The target is a thioesterase domain-containing protein from Prevotella.

Target sequence: MDSKHIINPWKEVEGYDCFGCSPDNPLGLHMEFQEEGEDIVCHWHPQAHFQGWVNTMHGGILSTLCDETAGWVVFRKLQTTGVTTRLDVHYKKPVMTTDDTITIRGHVIGQKRNLVTVAVTIQNQCGDTCVTCEATYYTFPPEKAREMGFTHCRVEGE

Starting nanobody, numbered sequentially along the chain: QVQLQESGGGLVQPGGSLRLSCSASGSNFILMYAGWYRQALGKQRELVANIYILGVTSYIDSVKGRFTISRDNAKNMVYLQMNSLKPEDTAVYFCNAEVLSLGDEPELYDYWGQGTQVTVSS

A model of the two together, with the target as the first chain:
Amino acid sequence: MDSKHIINPWKEVEGYDCFGCSPDNPLGLHMEFQEEGEDIVCHWHPQAHFQGWVNTMHGGILSTLCDETAGWVVFRKLQTTGVTTRLDVHYKKPVMTTDDTITIRGHVIGQKRNLVTVAVTIQNQCGDTCVTCEATYYTFPPEKAREMGFTHCRVEGE
Amino acid sequence: QVQLQESGGGLVQPGGSLRLSCSASGSNFILMYAGWYRQALGKQRELVANIYILGVTSYIDSVKGRFTISRDNAKNMVYLQMNSLKPEDTAVYFCNAEVLSLGDEPELYDYWGQGTQVTVSS
């Protein structure tokens, strides 16, 4: 399955400084995303300053990685934006701040009206599933998303 | 289950003002969207104004600049301030909401109020 870089649709929006994905937020996670078929994928490097317990990623940061990934599933697959209404996160195995690369992967598992459910996993470099999440988003009509600064979410070569 | 109740309708002269209120009652819910619709005698119900959870609003052209929709999330209230009323604004006004039911399985439901009459006549 080919991996295609997703072009950040928010970079030119005034006031944009997202904790999850803005490259310019000095306190942010700086997530970047690829499309692999139905999946939206972020390869991410843990860092020591995101710890909860010594050398262990803070569970809240892991939840943020899941939430942001689910948001990018909405941007790319539904071509709109929304608000998170629920995160159901299960921590199965520790993620260490010393791990090299982790993979956050999400895809749509359900949609009813403007309520979208996204399944997200975090895997370590050994392929272990460390975190699972079901995220629920309320999505806006596209015209409202445009008023909020969202126009479209494209991959390279579109 | 959520119930919507409108109030604030009445008879007013052209150029006057009214404030409609919509009270949402129930347990364990969030108003994701609310709208005011109106239905004049012999006509189809039409959207007048709406507002989403983050405060984004829309208005039909004929009321823009005269009507203001707002919400108070803490009280689960939605308001329509109607200024510079015209005879063409005469209608039954209905509150509509898209409600997220909070629970083990969140779901969206549509609710409508019973309507409140607004009459603008000389």

Every structure and binding effect described here is a computational prediction, not a measurement.

## Trial 1: Asp104

Does D104E reduce the binder's affinity for the target? No, predicted affinity seems steady, so the starting design remains the incumbent. In the binder's CDR3 loop, Asp104 makes a backbone hydrogen bond to target Arg86, and glutamate keeps it. A backbone bond need not depend on side-chain length.

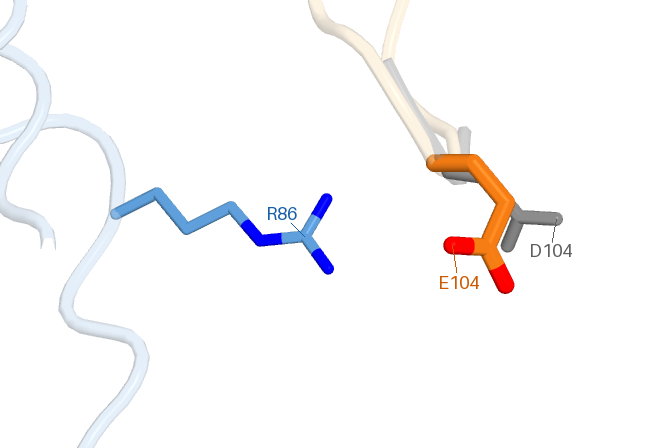
D104E beside target Arg86, with the old side chain in gray, the new one in orange and the target in blue. In every panel, a dashed line is a polar contact in that particular model; the text goes by what most predictions agree on, which may be fewer bonds.

## Trial 2: Glu105

Does E105Q leave affinity intact? Yes, predicted affinity is intact, and the incumbent stays. This CDR3 residue only grazes target Arg86 as either glutamate or glutamine, so its charge appears to matter little.

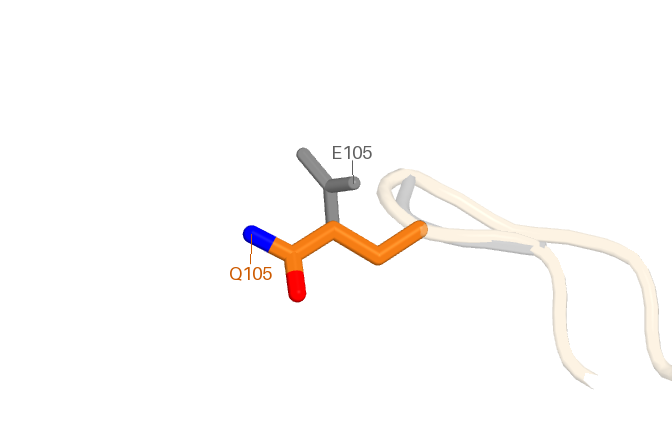
E105Q, with no target residue close enough to draw.

## Trial 3: Glu98, Asp104 and Glu107

Is binding preserved, improved or reduced following E98R, D104L and E107M? It is predicted to be sharply reduced. The variant has no reliable docked structure and is dropped.

In the incumbent's CDR3, Glu98 forms a salt bridge with target Arg113 and both hydrogen-bonds to and packs against target Tyr138. Asp104 has its backbone bond, while Glu107 only brushes target Lys112 and Leu115. Placing arginine opposite arginine is a likely culprit, though this trial cannot separate the mutations.

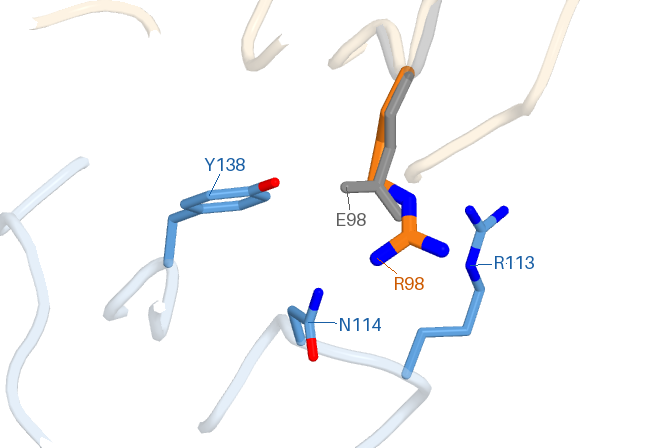
E98R laid onto the incumbent's pose, near target Arg113, Asn114 and Tyr138.

## Trial 4: Asp104

Does the D104R variant bind more tightly than the incumbent? No, modelled binding is essentially unchanged, and the mutation is not kept. The backbone bond to target Arg86 survives even a charge reversal, suggesting that the side chain contributes little.

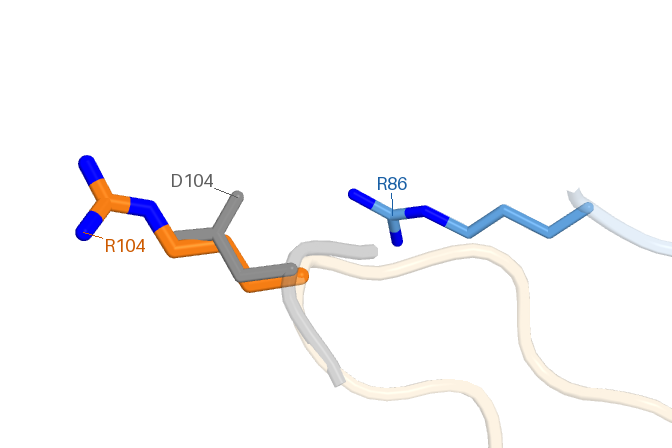
D104R beside target Arg86.

## Trial 5: Tyr52, Val56 and Asp110

Would Y52F, V56F and D110E make a stronger or weaker candidate? Weaker, the prediction suggests, so the incumbent holds.

In CDR2, Phe52 retains the tyrosine's packing against target Tyr138, Phe140, Pro141 and Lys144. Phe56 keeps valine's contact with target Met148 but loses Lys144. In CDR3, Glu110 gives up aspartate's salt bridge to target Arg113.

Elsewhere, binder Glu98 gains a hydrogen bond to target Asn114, but Asp104 loses its backbone bond and Leu108 stops packing on Arg113. The weakened grip on Arg113 is a plausible cause, though no mutation is isolated.

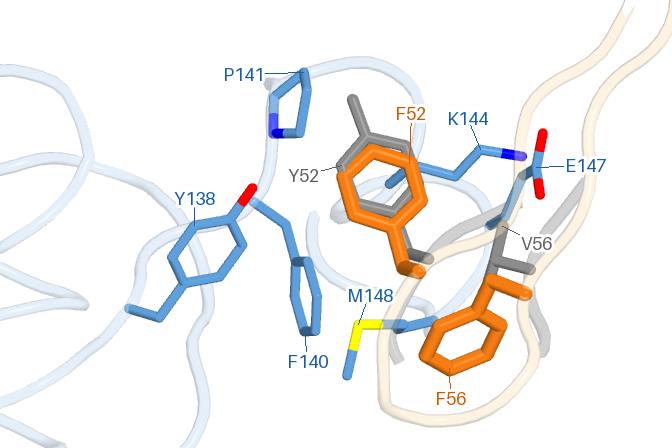
Y52F and V56F near target Tyr138, Phe140, Pro141, Lys144 and Met148.

## Trial 6: Glu98

Does E98W reduce affinity? Yes, predicted affinity falls steeply, and the variant is discarded with no trustworthy pose. Tryptophan cannot replace glutamate's salt bridge to target Arg113, and its bulk probably fits poorly beside Tyr138.

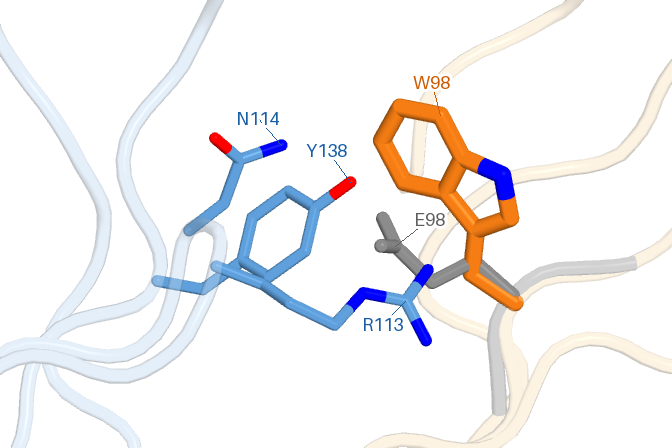
E98W laid onto the incumbent's pose, near target Arg113, Asn114 and Tyr138.

## Trial 7: Glu98

Does E98K leave affinity intact? No, computed affinity drops severely, again without a dependable pose, and the incumbent stays. Lysine would put a positive charge against target Arg113. Arginine, tryptophan and lysine all lack glutamate's carboxylate, the likeliest common reason for these losses.

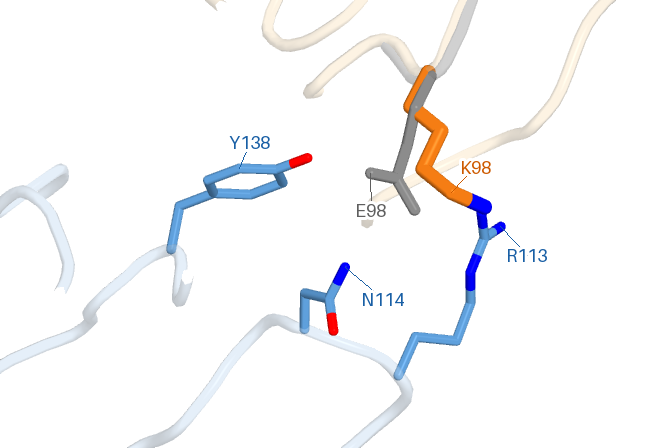
E98K laid onto the incumbent's pose, near target Arg113, Asn114 and Tyr138.

## Trial 8: Leu108

Is binding preserved, improved or reduced following L108F? It is greatly reduced in the prediction, so leucine stays. This CDR3 residue nestles against target Arg113, Asn114, Leu115 and Tyr138, whereas the variant finds no convincing binding mode. Phenylalanine is also hydrophobic, so its larger, rigid ring is the probable problem.

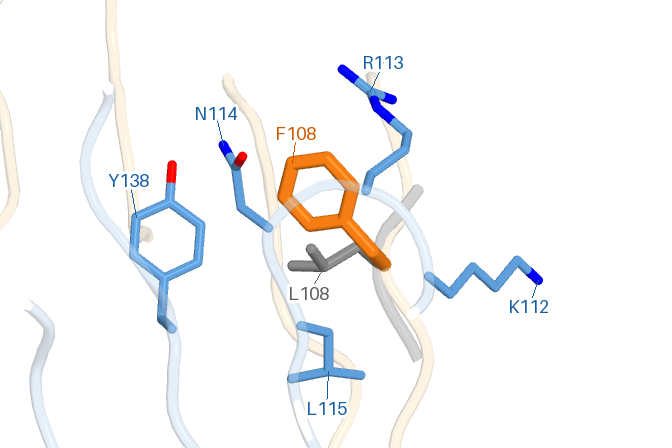
L108F among target Lys112, Arg113, Asn114, Leu115 and Tyr138.

## Trial 9: Glu107

Does the E107R variant bind more tightly than the incumbent? No, predicted binding is weaker, and it is set aside. Glutamate lightly touches target Lys112 and Leu115, while arginine brushes only Leu115. Such faint contacts explain little, but repulsion from Lys112 and Arg113 could act at a distance.

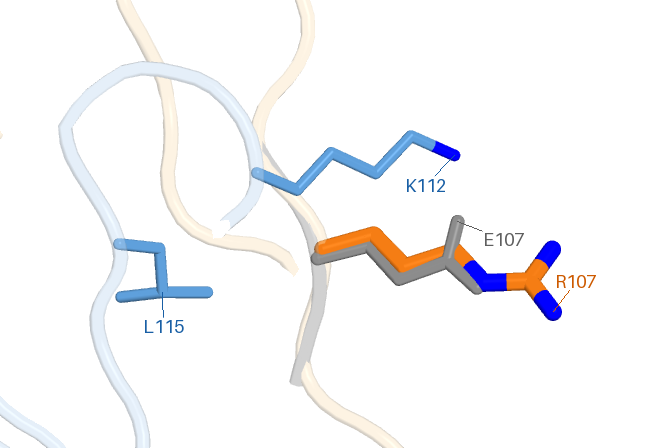
E107R near target Lys112 and Leu115.

## Trial 10: Val56

Would V56Q make a stronger or weaker candidate? Stronger, by prediction, and it becomes the incumbent. Valine in CDR2 packs against target Lys144 and Met148, while glutamine lies against Phe140 instead. Its longer, polar-tipped side chain may suit the edge of this hydrophobic patch. The gain comes despite binder Asp104 losing its backbone bond to target Arg86.

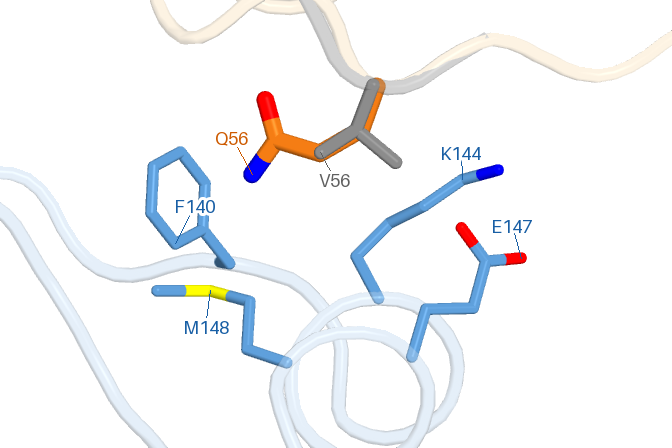
V56Q near target Phe140, Lys144, Glu147 and Met148.

## Trial 11: Tyr52, Thr57 and Gly103

Do Y52G, T57G and G103V reduce affinity? Yes, predicted affinity collapses, no credible pose emerges, and none is kept. The glycines remove the Tyr52 ring that covers target Tyr138, Phe140, Pro141 and Lys144, and may loosen the Thr57 backbone that bonds to Lys144. Valine could also strain CDR3 at Gly103, which skims target Arg86. The blame cannot be divided.

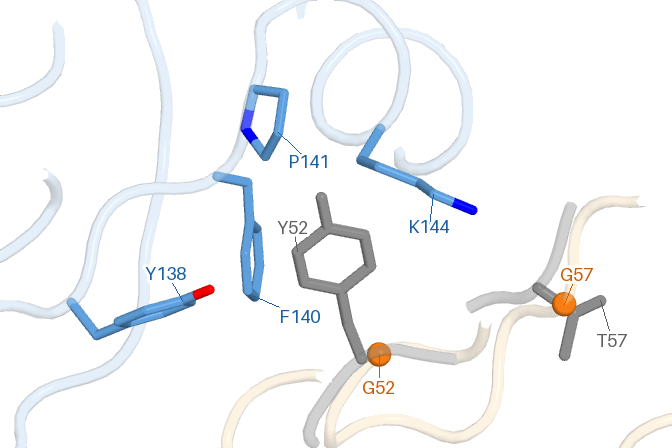
Y52G and T57G near target Tyr138, Phe140, Pro141 and Lys144.

## Trial 12: Leu54

Does L54A leave affinity intact? No, modelled affinity drops heavily, and the incumbent stands. This CDR2 leucine packs against target Val83 and Phe140, but alanine only just reaches Phe140. The shorter side chain presumably leaves a hydrophobic gap.

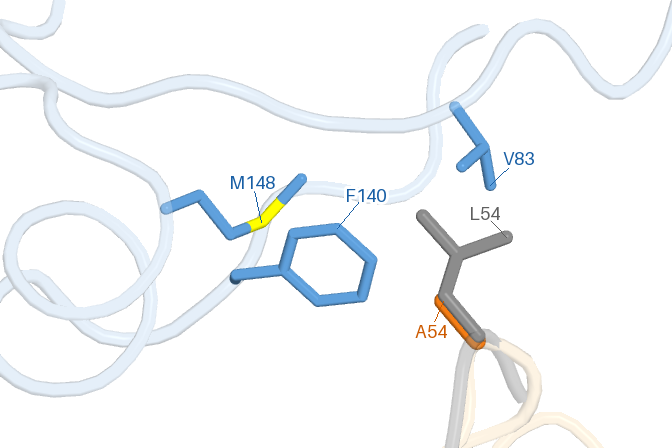
L54A near target Val83, Phe140 and Met148.

## Trial 13: Asp104

Is binding preserved, improved or reduced following D104E, now alongside Gln56? It is predicted to be preserved, and the incumbent is unchanged. Here both aspartate and glutamate merely graze target Arg86, so the extra length has little to act on.

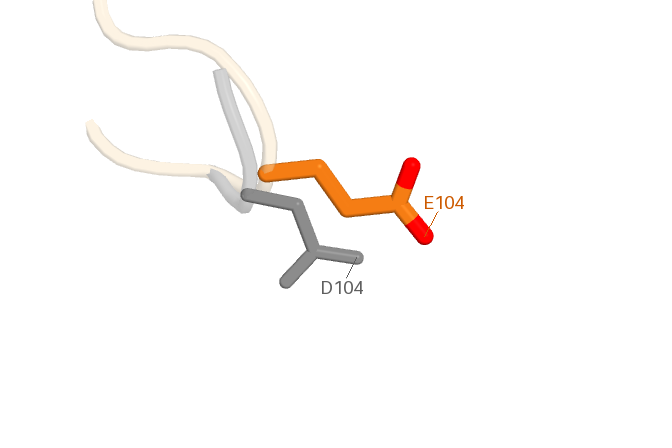
D104E, with no target residue close enough to draw.

## Trial 14: Pro106

Does the P106L variant bind more tightly than the incumbent? No, computed binding is essentially the same, so proline stays for this round. In CDR3 it brushes target Arg86 and Leu115, while leucine packs against Arg86 and Thr136. Binder Gln56 also gains packing on target Met148, and Asp104 regains its backbone bond. Added contacts do not guarantee a better design.

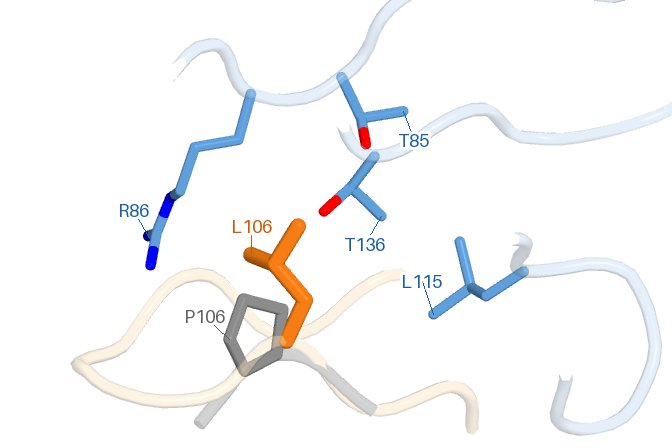
P106L near target Thr85, Arg86, Leu115 and Thr136.

## Trial 15: Leu54

Would L54F make a stronger or weaker candidate? Much weaker, the prediction says, and it is dropped. Phenylalanine keeps leucine's contact with target Val83 but loses Phe140. Binder Gln56 also comes off Phe140, although Asp104 recovers its backbone bond. With both smaller and larger replacements faring badly, this site appears to need leucine's particular fit against Phe140.

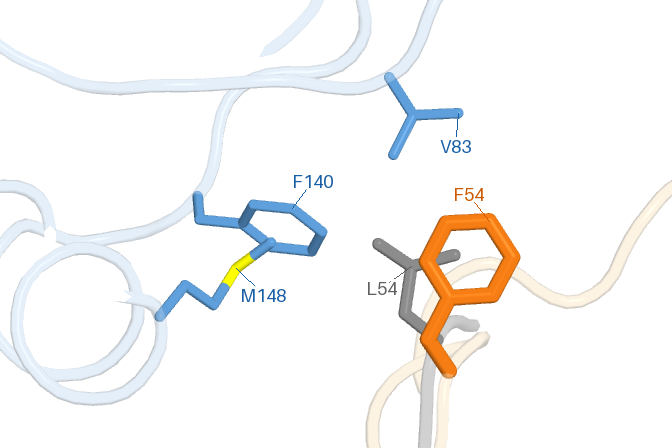
L54F near target Val83, Phe140 and Met148.

## Trial 16: Ile30, Ser58 and Pro106

Do I30R, S58G and P106L reduce affinity? No, predicted affinity increases, and all three enter the incumbent.

In CDR1, Ile30 has no lasting target contact, while arginine just reaches target Thr84 and Thr85. In CDR2, Gly58 gives up serine's hydrogen bond to target Lys144. Leu106 again packs on target Arg86 and Thr136, and Asp104's backbone bond returns. Since P106L alone makes no clear difference, the gain probably involves at least one of the other mutations, but the contacts do not reveal how.

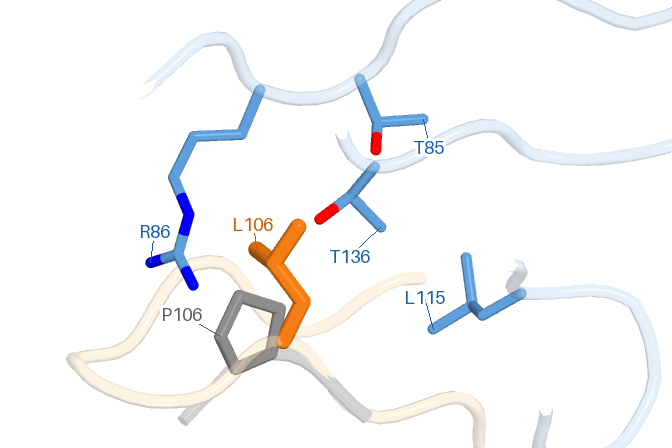
P106L near target Thr85, Arg86, Leu115 and Thr136.

## Trial 17: Tyr33

Does Y33K leave affinity as it is? No, predicted affinity actually increases, and the mutation is kept. Both tyrosine and lysine at this CDR1 position only graze target Tyr138, so the contacts leave the gain unexplained.

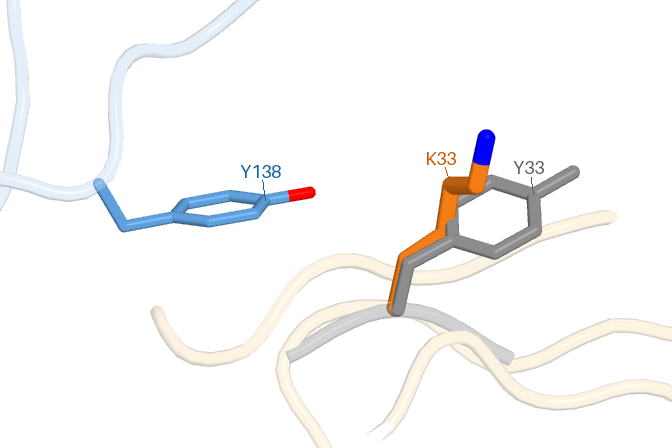
Y33K near target Tyr138.

## What this target wants

The best design carries I30R, Y33K, V56Q, S58G and P106L. It is predicted to bind far better than the start, with a confidently modelled interface.

Final sequence: QVQLQESGGGLVQPGGSLRLSCSASGSNFRLMKAGWYRQALGKQRELVANIYILGQTGYIDSVKGRFTISRDNAKNMVYLQMNSLKPEDTAVYFCNAEVLSLGDELELYDYWGQGTQVTVSS

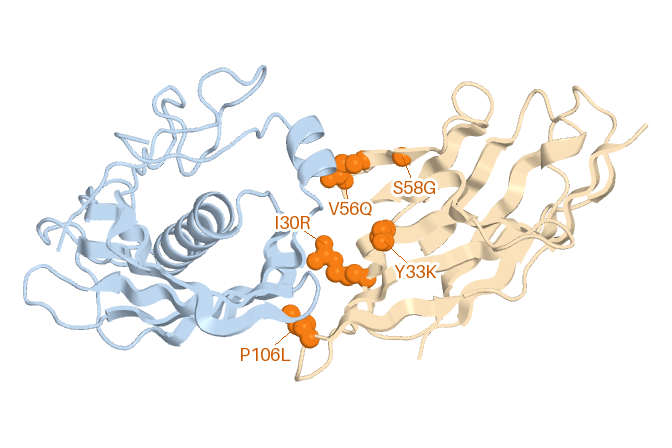
The final complex, with the target in pale blue, the binder in pale orange and the changed side chains as orange spheres.

The predictions favor acidic binder residues facing target Arg113, with Glu98 and Asp110 forming salt bridges and Glu98 also engaging Tyr138. They favor close hydrophobic fits too: binder Leu54 against target Val83 and Phe140, and Leu108 against Arg113 through Leu115 and Tyr138. Binder Tyr52 supplies a ring over target Phe140 and Pro141, and Gln56 is preferred to valine beside Phe140.

Binder Met32, Ile53 and Leu100 add packing, though none is varied here. Backbone hydrogen bonds link binder Thr57 to target Lys144, and binder Leu102 through Asp104 to target Arg86. Binder positions 104 to 106 tolerate the single mutations tried.

The predictions argue against positive or bulky residues at binder position 98, arginine at 107, phenylalanine at 54 or 108, and trimming Leu54 to alanine.